# Designing a minibinder against a Paenibacillus phosphodiester glycosidase family protein

Target sequence: MQTVTVSLLHPSVKLDAVLAGNTVGKTEALASIAKRSNAAAAINGTFFDAYTKGTYYAPYGYIISGGKMLKNSPGDKRTVFAYDGNLLAELIPGSEFKNRFDSGSIQGALQAGPRLLVNGKVSLNVLAEGFKDPKILTGGGSRSALGLTRDHKLILLTSGGATIPQLAEIMKQAGAYQAMNLDGGASSGLYYNGKYLTTPGRLISNALVVQTK

Starting binder: QRRRDIDEIFELLEEFMDEEDRAELRRIRRTGNFDEFIEFFNRFHISKLEDIRRGGGNSRETRRRFERLRQIFRRMREVVAKTDDWPPIETVKQ

Modelled complex:
């Protein structure tokens, strides 16, 4: 299990949601995304069509960067991680996200899920979020997650093997108050200070990067 | 200067509070305890975000309330900037 904890109140901290190749539909190594972003830390982002027969690796879910909607996902009930320019961060149900985005101020967001923790308690409604993949419903595997603490920190976490219920408990024990799953399996990766803490087994569609000045 | 900045943030928060919250805020203001202030701010902030989302049928009011919260967070980041040795990324365990 690997973690990076980020102080969202620290004025040097910035977040960005970064697409592979700066465009929807490509893949790139997590370390490459992190290095070109001058990131202090990075974690893999949304689910995507990793096994396409074509050359277009479609990401799944909302993606916002620089205040702009780079990927729309209407009707998507999965959990959205979002933040504004002052790093007011929140986990938003997918059904509520469009209204929240339209109210303004969202600087970045990534949709994934399932939700793991609500207000410090394990809260799993994987079928209600629309998940049908056995790897999410019942399976174990390599996991990436993020969490928000009561004292305004962002936890980036990877685990070498966990079911979704096990991951929820892991995030609770790590000190998260709100938590959600990110893309996992071979996509699971964590980068810190120029090195992988967890090496992805494939190129990925997008990442959350943490920059410090 | 730190207490003065905390006082300004407290004043921004007061309009979102019931009397119990105001009493706790006045106590924290008198002590100037930064850790208690952060705990209060986090507990209060989480509750208000949920209320704002659920009450968001009026998009003008929702925008105004989120703008107020952004101002509070901006001021909190300014307060943190004055704290020596506050790390932007806290330790990687294992």
């Amino acid at each position: 299990m690997q973690t990076v904890t980020v102080s969202l109140l620290h004025p040097s901290v910035k977040l960005d949601a970064v697409l592979a190749g700066n465009t929807v539909g490509k893949t790139e190594a997590l370390a490459s995304i992190a290095k070109r972003s001058n990131a202090a830390a990075a974690i893999n982002g949304t689910f995507f069509d990793a096994y396409t027969k074509g050359t277009y690796y479609a990401p799944y879910g909302y993606i916002i960067s620089g205040g702009k909607m780079l990927k729309n996902s209407p009707g998507d009930k999965r959990t959205v991680f979002a933040y504004d320019g002052n790093l007011l961060a929140e986990l938003i149900p997918g059904s509520e996200f469009k209204n929240r985005f339209d109210s303004g101020s969202i600087q970045g967001a990534l949709q994934a899920g399932p939700r793991l923790l609500v207000n410090g308690k394990v809260s799993l409604n994987v079928l209600a979020e629309g998940f049908k993949d056995p790897k999410i419903l019942t399976g174990g595997g390599s996991r990436s997650a993020l969490g928000l603490t009561r004292d305004h920190k962002l936890i980036l976490l990877t685990s070498g093997g966990a079911t979704i219920p096990q991951l929820a408990e892991i995030m609770k024990q790590a000190g998260a108050y709100q938590a959600m799953n990110l893309d996992g399996g071979a996509s699971s990766g964590l980068y810190y200070n120029g090195k992988y803490l967890t090496t992805p087994g494939r190129l990925i569609s997008n990442a959350l990067v943490v920059q410090t000045k | 200067q730190r207490r003065r900045d905390i006082d300004e943030i407290f004043e921004l928060l007061e309009e979102f509070m019931d009397e119990e919250d105001r009493a706790e805020l006045r106590r924290i203001r008198r002590t100037g305890n930064f850790d208690e202030f952060i705990e209060f701010f986090n507990r209060f902030h989480i509750s208000k975000l949920e209320d704002i989302r659920r009450g968001g049928g009026n998009s003008r009011e929702t925008r105004r309330r989120f703008e107020r919260l952004r101002q509070i967070f901006r001021r909190m980041r300014e307060v943190v900037a004055k704290t020596d040795d506050w790390p932007p990324i806290e330790t990687v365990k294992q």

All structures and effects here come from computer prediction, and no binding was measured.

## Round 1

Problem: How does methionine in place of Arg70, on binder helix 4, compare with the template, the best design so far?

Solution: It is predicted to bind worse. Arginine lies against target Asp84 and Ser105, and its backbone hydrogen-bonds to target Asn86. The variant cannot be placed reliably, perhaps because methionine suits this polar patch poorly.

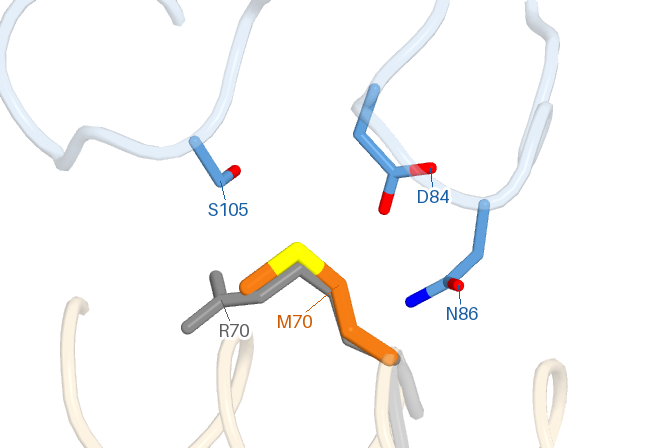
Methionine in place of Arg70, with the old side chain gray, the new one orange, and target Asp84, Asn86 and Ser105 blue. Only one of the repeated predictions is pictured each time, with dashes for its possible hydrogen bonds; the text follows the consensus of the predictions, so the two can differ.

## Round 2

Problem: What happens with aspartate in place of Glu50, lysine in place of Arg53 and tyrosine in place of Arg70?

Solution: Predicted affinity decreases. Asp50 gains a hydrogen bond to target Tyr177, and Tyr70 still reaches target Asp84 and Asn86. However, Lys53 loses arginine's salt bridges to target Glu90 and Glu96. No single swap can be blamed.

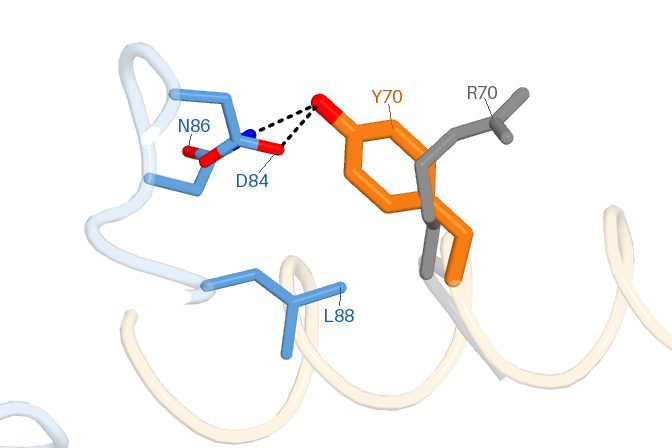
Tyrosine in place of Arg70 near target Asp84, Asn86 and Leu88, with the old binder overlaid on the new pose.

## Round 3

Problem: What does glutamine in place of Phe73, on helix 4, do?

Solution: It is predicted to be harmless, and the template stays. The ring rests on target Leu9, Leu88 and His152. Glutamine keeps the Leu88 contact and hydrogen-bonds to the target backbone at Asn86 and Leu87, which may offset the lost packing.

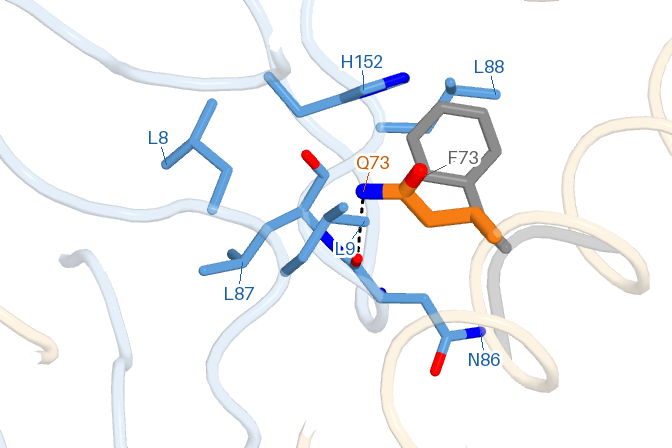
Glutamine in place of Phe73 among target Leu9, Asn86, Leu87, Leu88 and His152.

## Round 4

Problem: Does alanine in place of Pro87, in a binder loop, matter?

Solution: The predicted effect is neutral, so proline stays. Either residue only grazes target Ser7 and His10.

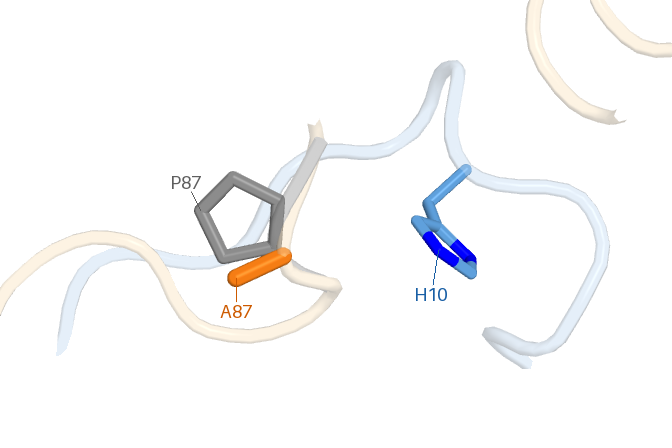
Alanine in place of Pro87 beside target His10.

## Round 5

Problem: What follows from histidine in place of Asn42, glutamine in place of Arg53 and phenylalanine in place of Ile89?

Solution: The variant scores below the template. Asn42 had hydrogen-bonded to the backbone of target Arg150, Arg53 had formed salt bridges, and Ile89 had nestled against target Tyr192 and Thr212. With no dependable pose, the cause is unclear.

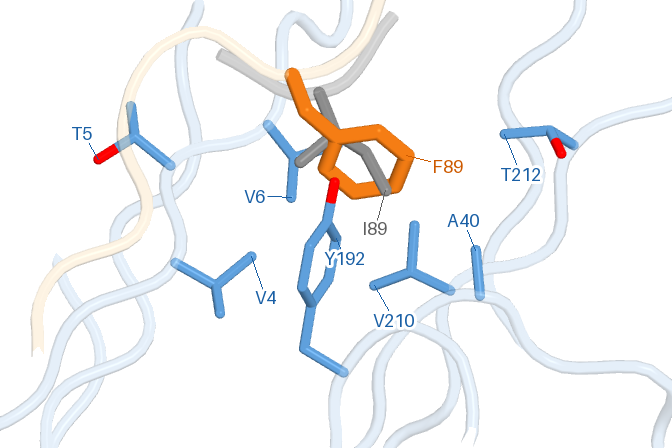
Phenylalanine in place of Ile89 near target Val4, Val6, Tyr192 and Thr212.

## Round 6

Problem: How does helix 4 take tyrosine in place of Arg63, glutamate in place of Leu69 and isoleucine in place of Arg70?

Solution: The predicted effect is negative. The binder's position becomes uncertain. Arg63 had hydrogen-bonded to the backbone of target Asp102, while Leu69 only brushed target Leu88. Losing Arg70 may contribute, as round 1 suggests.

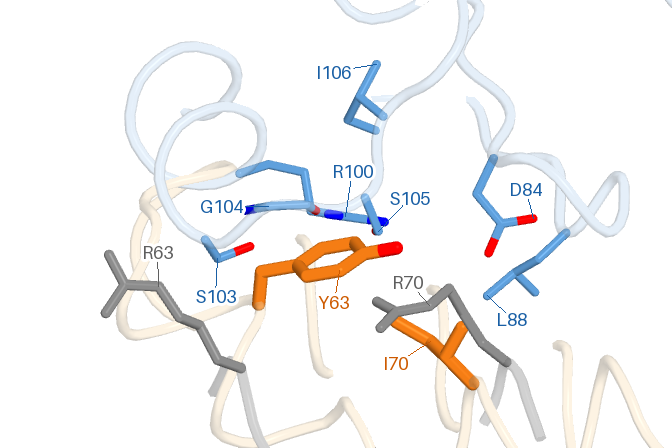
Tyrosine in place of Arg63 and isoleucine in place of Arg70, overlaid on the earlier pose near target Asp84, Ser103 and Ser105.

## Round 7

Problem: What about tyrosine in place of Arg70, serine in place of Arg74 and threonine in place of Arg77?

Solution: Predicted affinity decreases sharply. Arg77 had hydrogen-bonded to the target backbone at Leu8, His10, Pro11 and Val13, whereas Arg74 hardly met the target. Threonine is probably too short to fill in, but the swaps are confounded and no trustworthy pose emerges.

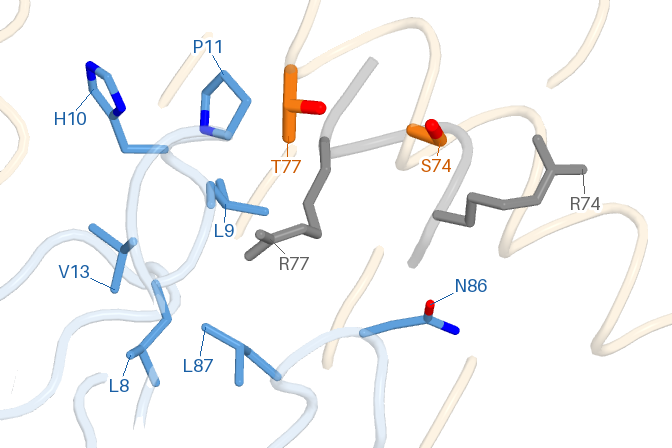
Threonine in place of Arg77 and serine in place of Arg74 near target Leu9, His10, Pro11 and Asn86.

## Round 8

Problem: How do lysine in place of Leu49, lysine in place of Arg53 and serine in place of Met76 fare?

Solution: This design is predicted to bind much worse. Leu49 and Met76 had covered target Leu88 and Leu9, respectively. Polar replacements may suit those leucines badly, though Arg53 changes too and the pose is unresolved.

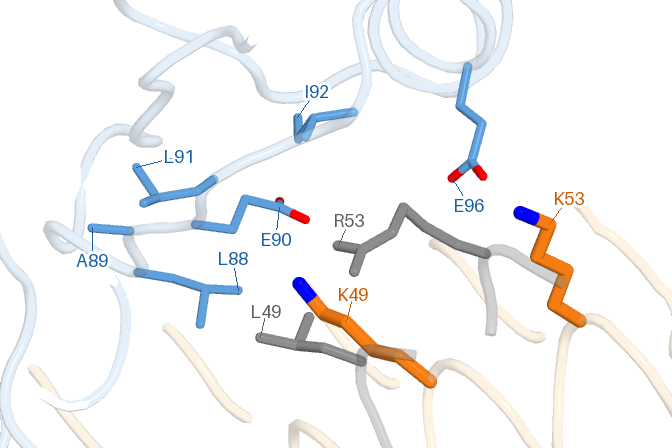
Lysines in place of Leu49 and Arg53, overlaid on the earlier pose near target Leu88, Glu90 and Glu96.

## Round 9

Problem: What does methionine in place of Asn42, on helix 3, do?

Solution: Predicted affinity increases greatly, and this becomes the template. Asparagine sat against target Arg150 and Asp151; methionine instead reaches target Leu9 and His152. Binder Ile38 now also meets Leu9, and binder Glu39 takes over Arg150 and Asp151. Burying the greasy leucine plausibly outweighs the lost hydrogen bond.

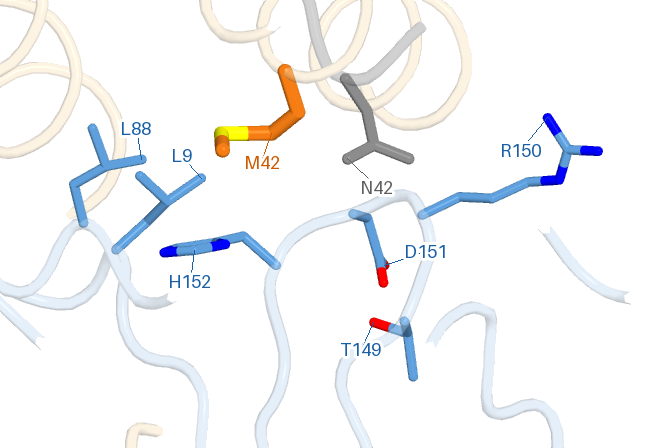
Methionine in place of Asn42 near target Leu9, Arg150, Asp151 and His152.

## Round 10

Problem: How does isoleucine in place of Pro88, in the binder loop, compare?

Solution: It scores below the template. Both residues pair with the backbone of target Ser7 and touch target His10, so local contacts offer no explanation. Proline's rigidity may matter, since binder Ile38 and Met42 now lose target Leu9.

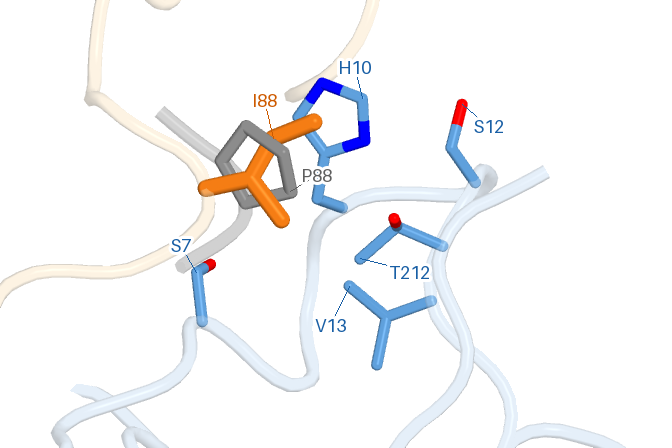
Isoleucine in place of Pro88 beside target Ser7 and His10.

## Round 11

Problem: What is the effect of asparagine in place of Phe73?

Solution: The swap is predicted to be harmful. Phenylalanine spans target Leu9, Asn86, Leu87 and Leu88. Asparagine touches Leu88 and hydrogen-bonds to the Asn86 backbone. Being shorter than the glutamine tolerated on the earlier template, it may compensate less well.

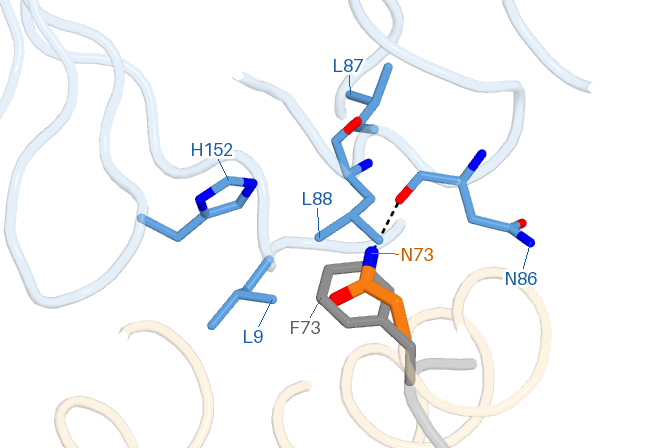
Asparagine in place of Phe73 among target Leu9, Asn86, Leu87 and Leu88.

## Round 12

Problem: What happens with glutamate in place of Arg53, on helix 3?

Solution: Predicted affinity decreases. Arginine forms a salt bridge with target Glu90, despite the like charge of target Arg100 nearby. Glutamate holds no lasting contact, possibly because Glu90 repels it.

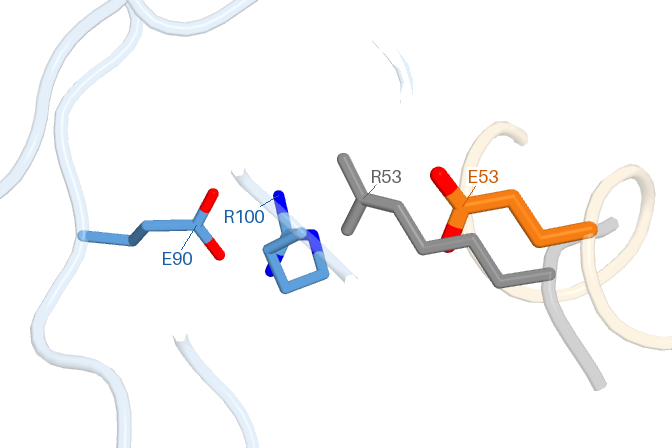
Glutamate in place of Arg53 near target Glu90 and Arg100.

## Round 13

Problem: Does aspartate in place of Glu39, on helix 3, change anything?

Solution: The predicted effect is strongly negative. Glutamate lies along target Arg150 and Asp151, while the shorter aspartate trades that packing for a salt bridge to Arg150. Reach may matter, but the contacts do not explain so large a drop.

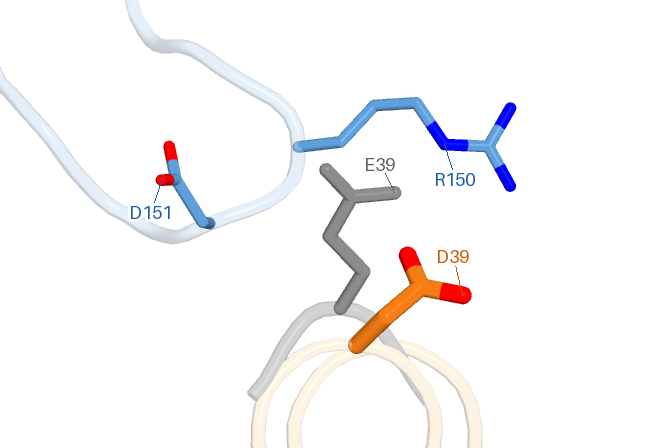
Aspartate in place of Glu39 beside target Arg150 and Asp151.

## Round 14

Problem: How does methionine in place of Arg77, on helix 4, fare?

Solution: Predicted affinity is about unchanged, and arginine stays. Methionine gives up the hydrogen bonds to the target backbone but lies against target Leu9, Pro11 and Asn86. A long side chain filling this space may be enough.

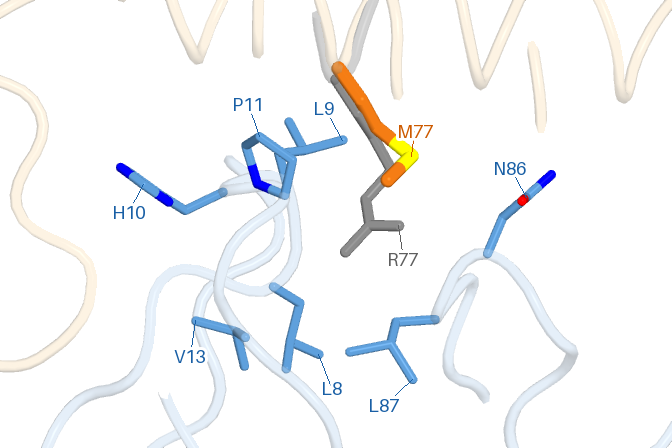
Methionine in place of Arg77 near target Leu9, His10, Pro11 and Asn86.

## Round 15

Problem: What does leucine in place of Ile38, on helix 3, do?

Solution: It scores level with the template, which is retained. The two similarly sized, nonpolar side chains both contact target Leu9 and Asp151.

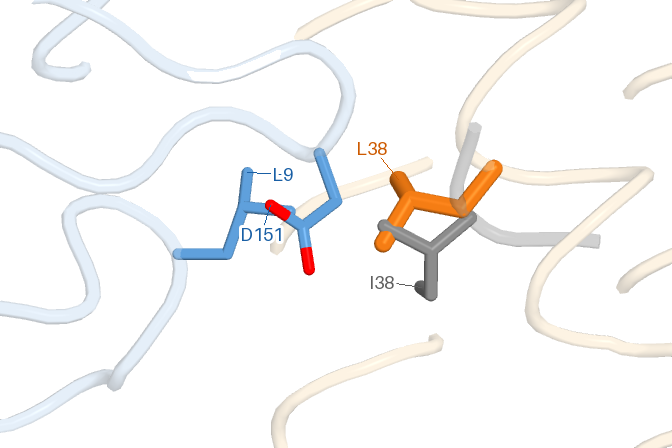
Leucine in place of Ile38 beside target Leu9 and Asp151.

## Round 16

Problem: What follows from tyrosine in place of Ile46, arginine in place of Phe66 and lysine in place of binder Glu90?

Solution: The variant is predicted to bind better and becomes the template, with all three swaps. Ile46 only skimmed target Leu88. Tyrosine presses on target Leu88 and Glu90 and hydrogen-bonds to target His152 and the Ala89 backbone. Binder position 66 stays out of steady contact, and position 90 keeps its backbone pairing with target Thr5. Tyrosine is the likeliest contributor, but is not tested alone.

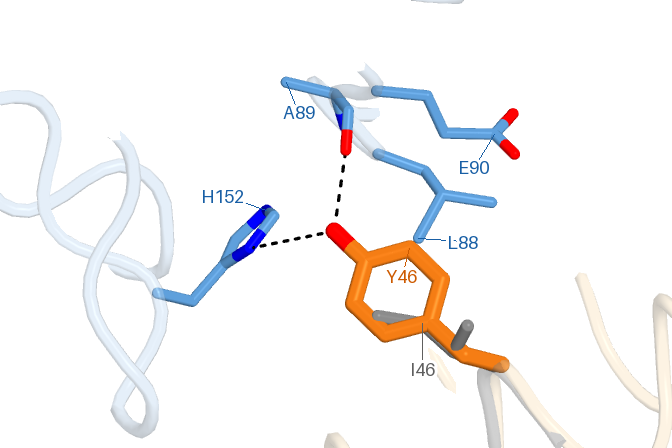
Tyrosine in place of Ile46 among target Leu88, Ala89, Glu90 and His152.

## Round 17

Problem: What about serine in place of Glu39, asparagine in place of Tyr46 and methionine in place of Lys90?

Solution: The variant scores far below the template. Ser39 and Asn46 both lose contact with the target. Met90 packs against target Val6, Ala40, Ala41, Tyr192 and Val210 but no longer pairs with target Thr5, hinting at a shifted strand. Any of these swaps could contribute.

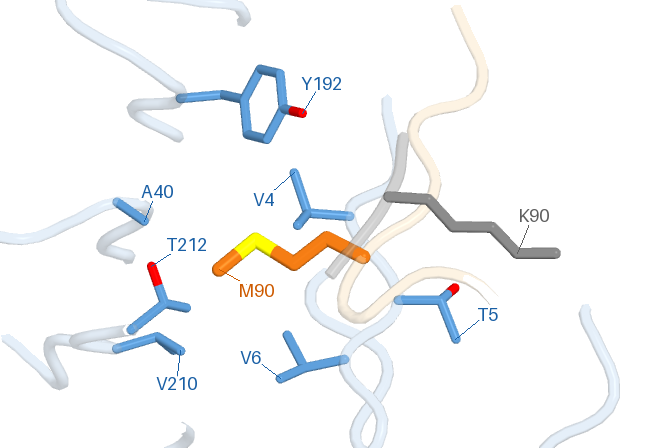
Methionine in place of Lys90 near target Thr5, Val6, Ala40, Tyr192 and Val210.

## Round 18

Problem: How does asparagine in place of Phe73 fare on the current template?

Solution: It is predicted to be very harmful. Asparagine again keeps only target Leu88 and a hydrogen bond to the Asn86 backbone. Binder Ile38 also loses target Leu9 and Asp151, suggesting that the ring helps seat helix 3.

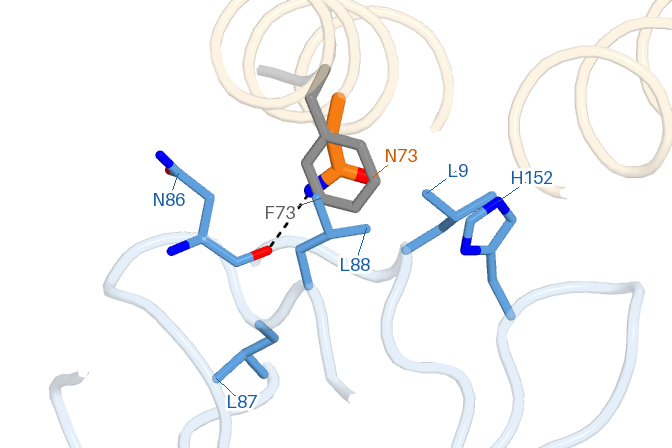
Asparagine in place of Phe73 near target Leu9, Asn86, Leu88 and His152.

## What this target wants

The best design is the round 16 template, carrying Met42, Tyr46, Arg66 and Lys90. It is predicted to bind far better than the start, with a confidently modelled interface.

Its sequence: QRRRDIDEIFELLEEFMDEEDRAELRRIRRTGNFDEFIEFFMRFHYSKLEDIRRGGGNSRETRRRRERLRQIFRRMREVVAKTDDWPPIKTVKQ

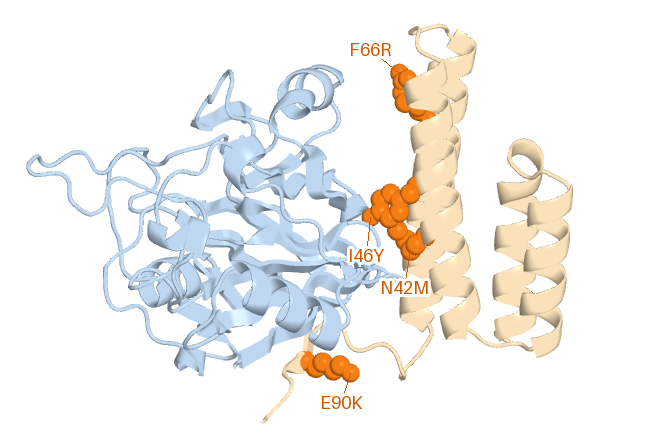
The final complex, with the target pale blue, the binder pale orange and side chains that differ from the start as orange spheres.

The predictions favor nonpolar cover for target Leu9 and Leu88: methionine at binder position 42, isoleucine or leucine at 38, and phenylalanine at 73, although glutamine there is tolerated on the starting design. Tyrosine at 46 appears to add both packing and hydrogen bonds, with its individual share unproven. Position 77 accepts a long side chain, either arginine or methionine.

Around this patch, the predictions favor glutamate at binder position 39 beside target Arg150, and arginine at 53 facing target Glu90. Arg70 matters on the starting design, though it makes no steady contact in the final one. Binder Pro88 and the following strand run along target residues 3 to 7, with binder Ile89 tucked against target Val4, Val6 and Tyr192.

The swaps to avoid, by these predictions, are aspartate at binder position 39, glutamate at 53, methionine at 70, asparagine at 73 and isoleucine at 88.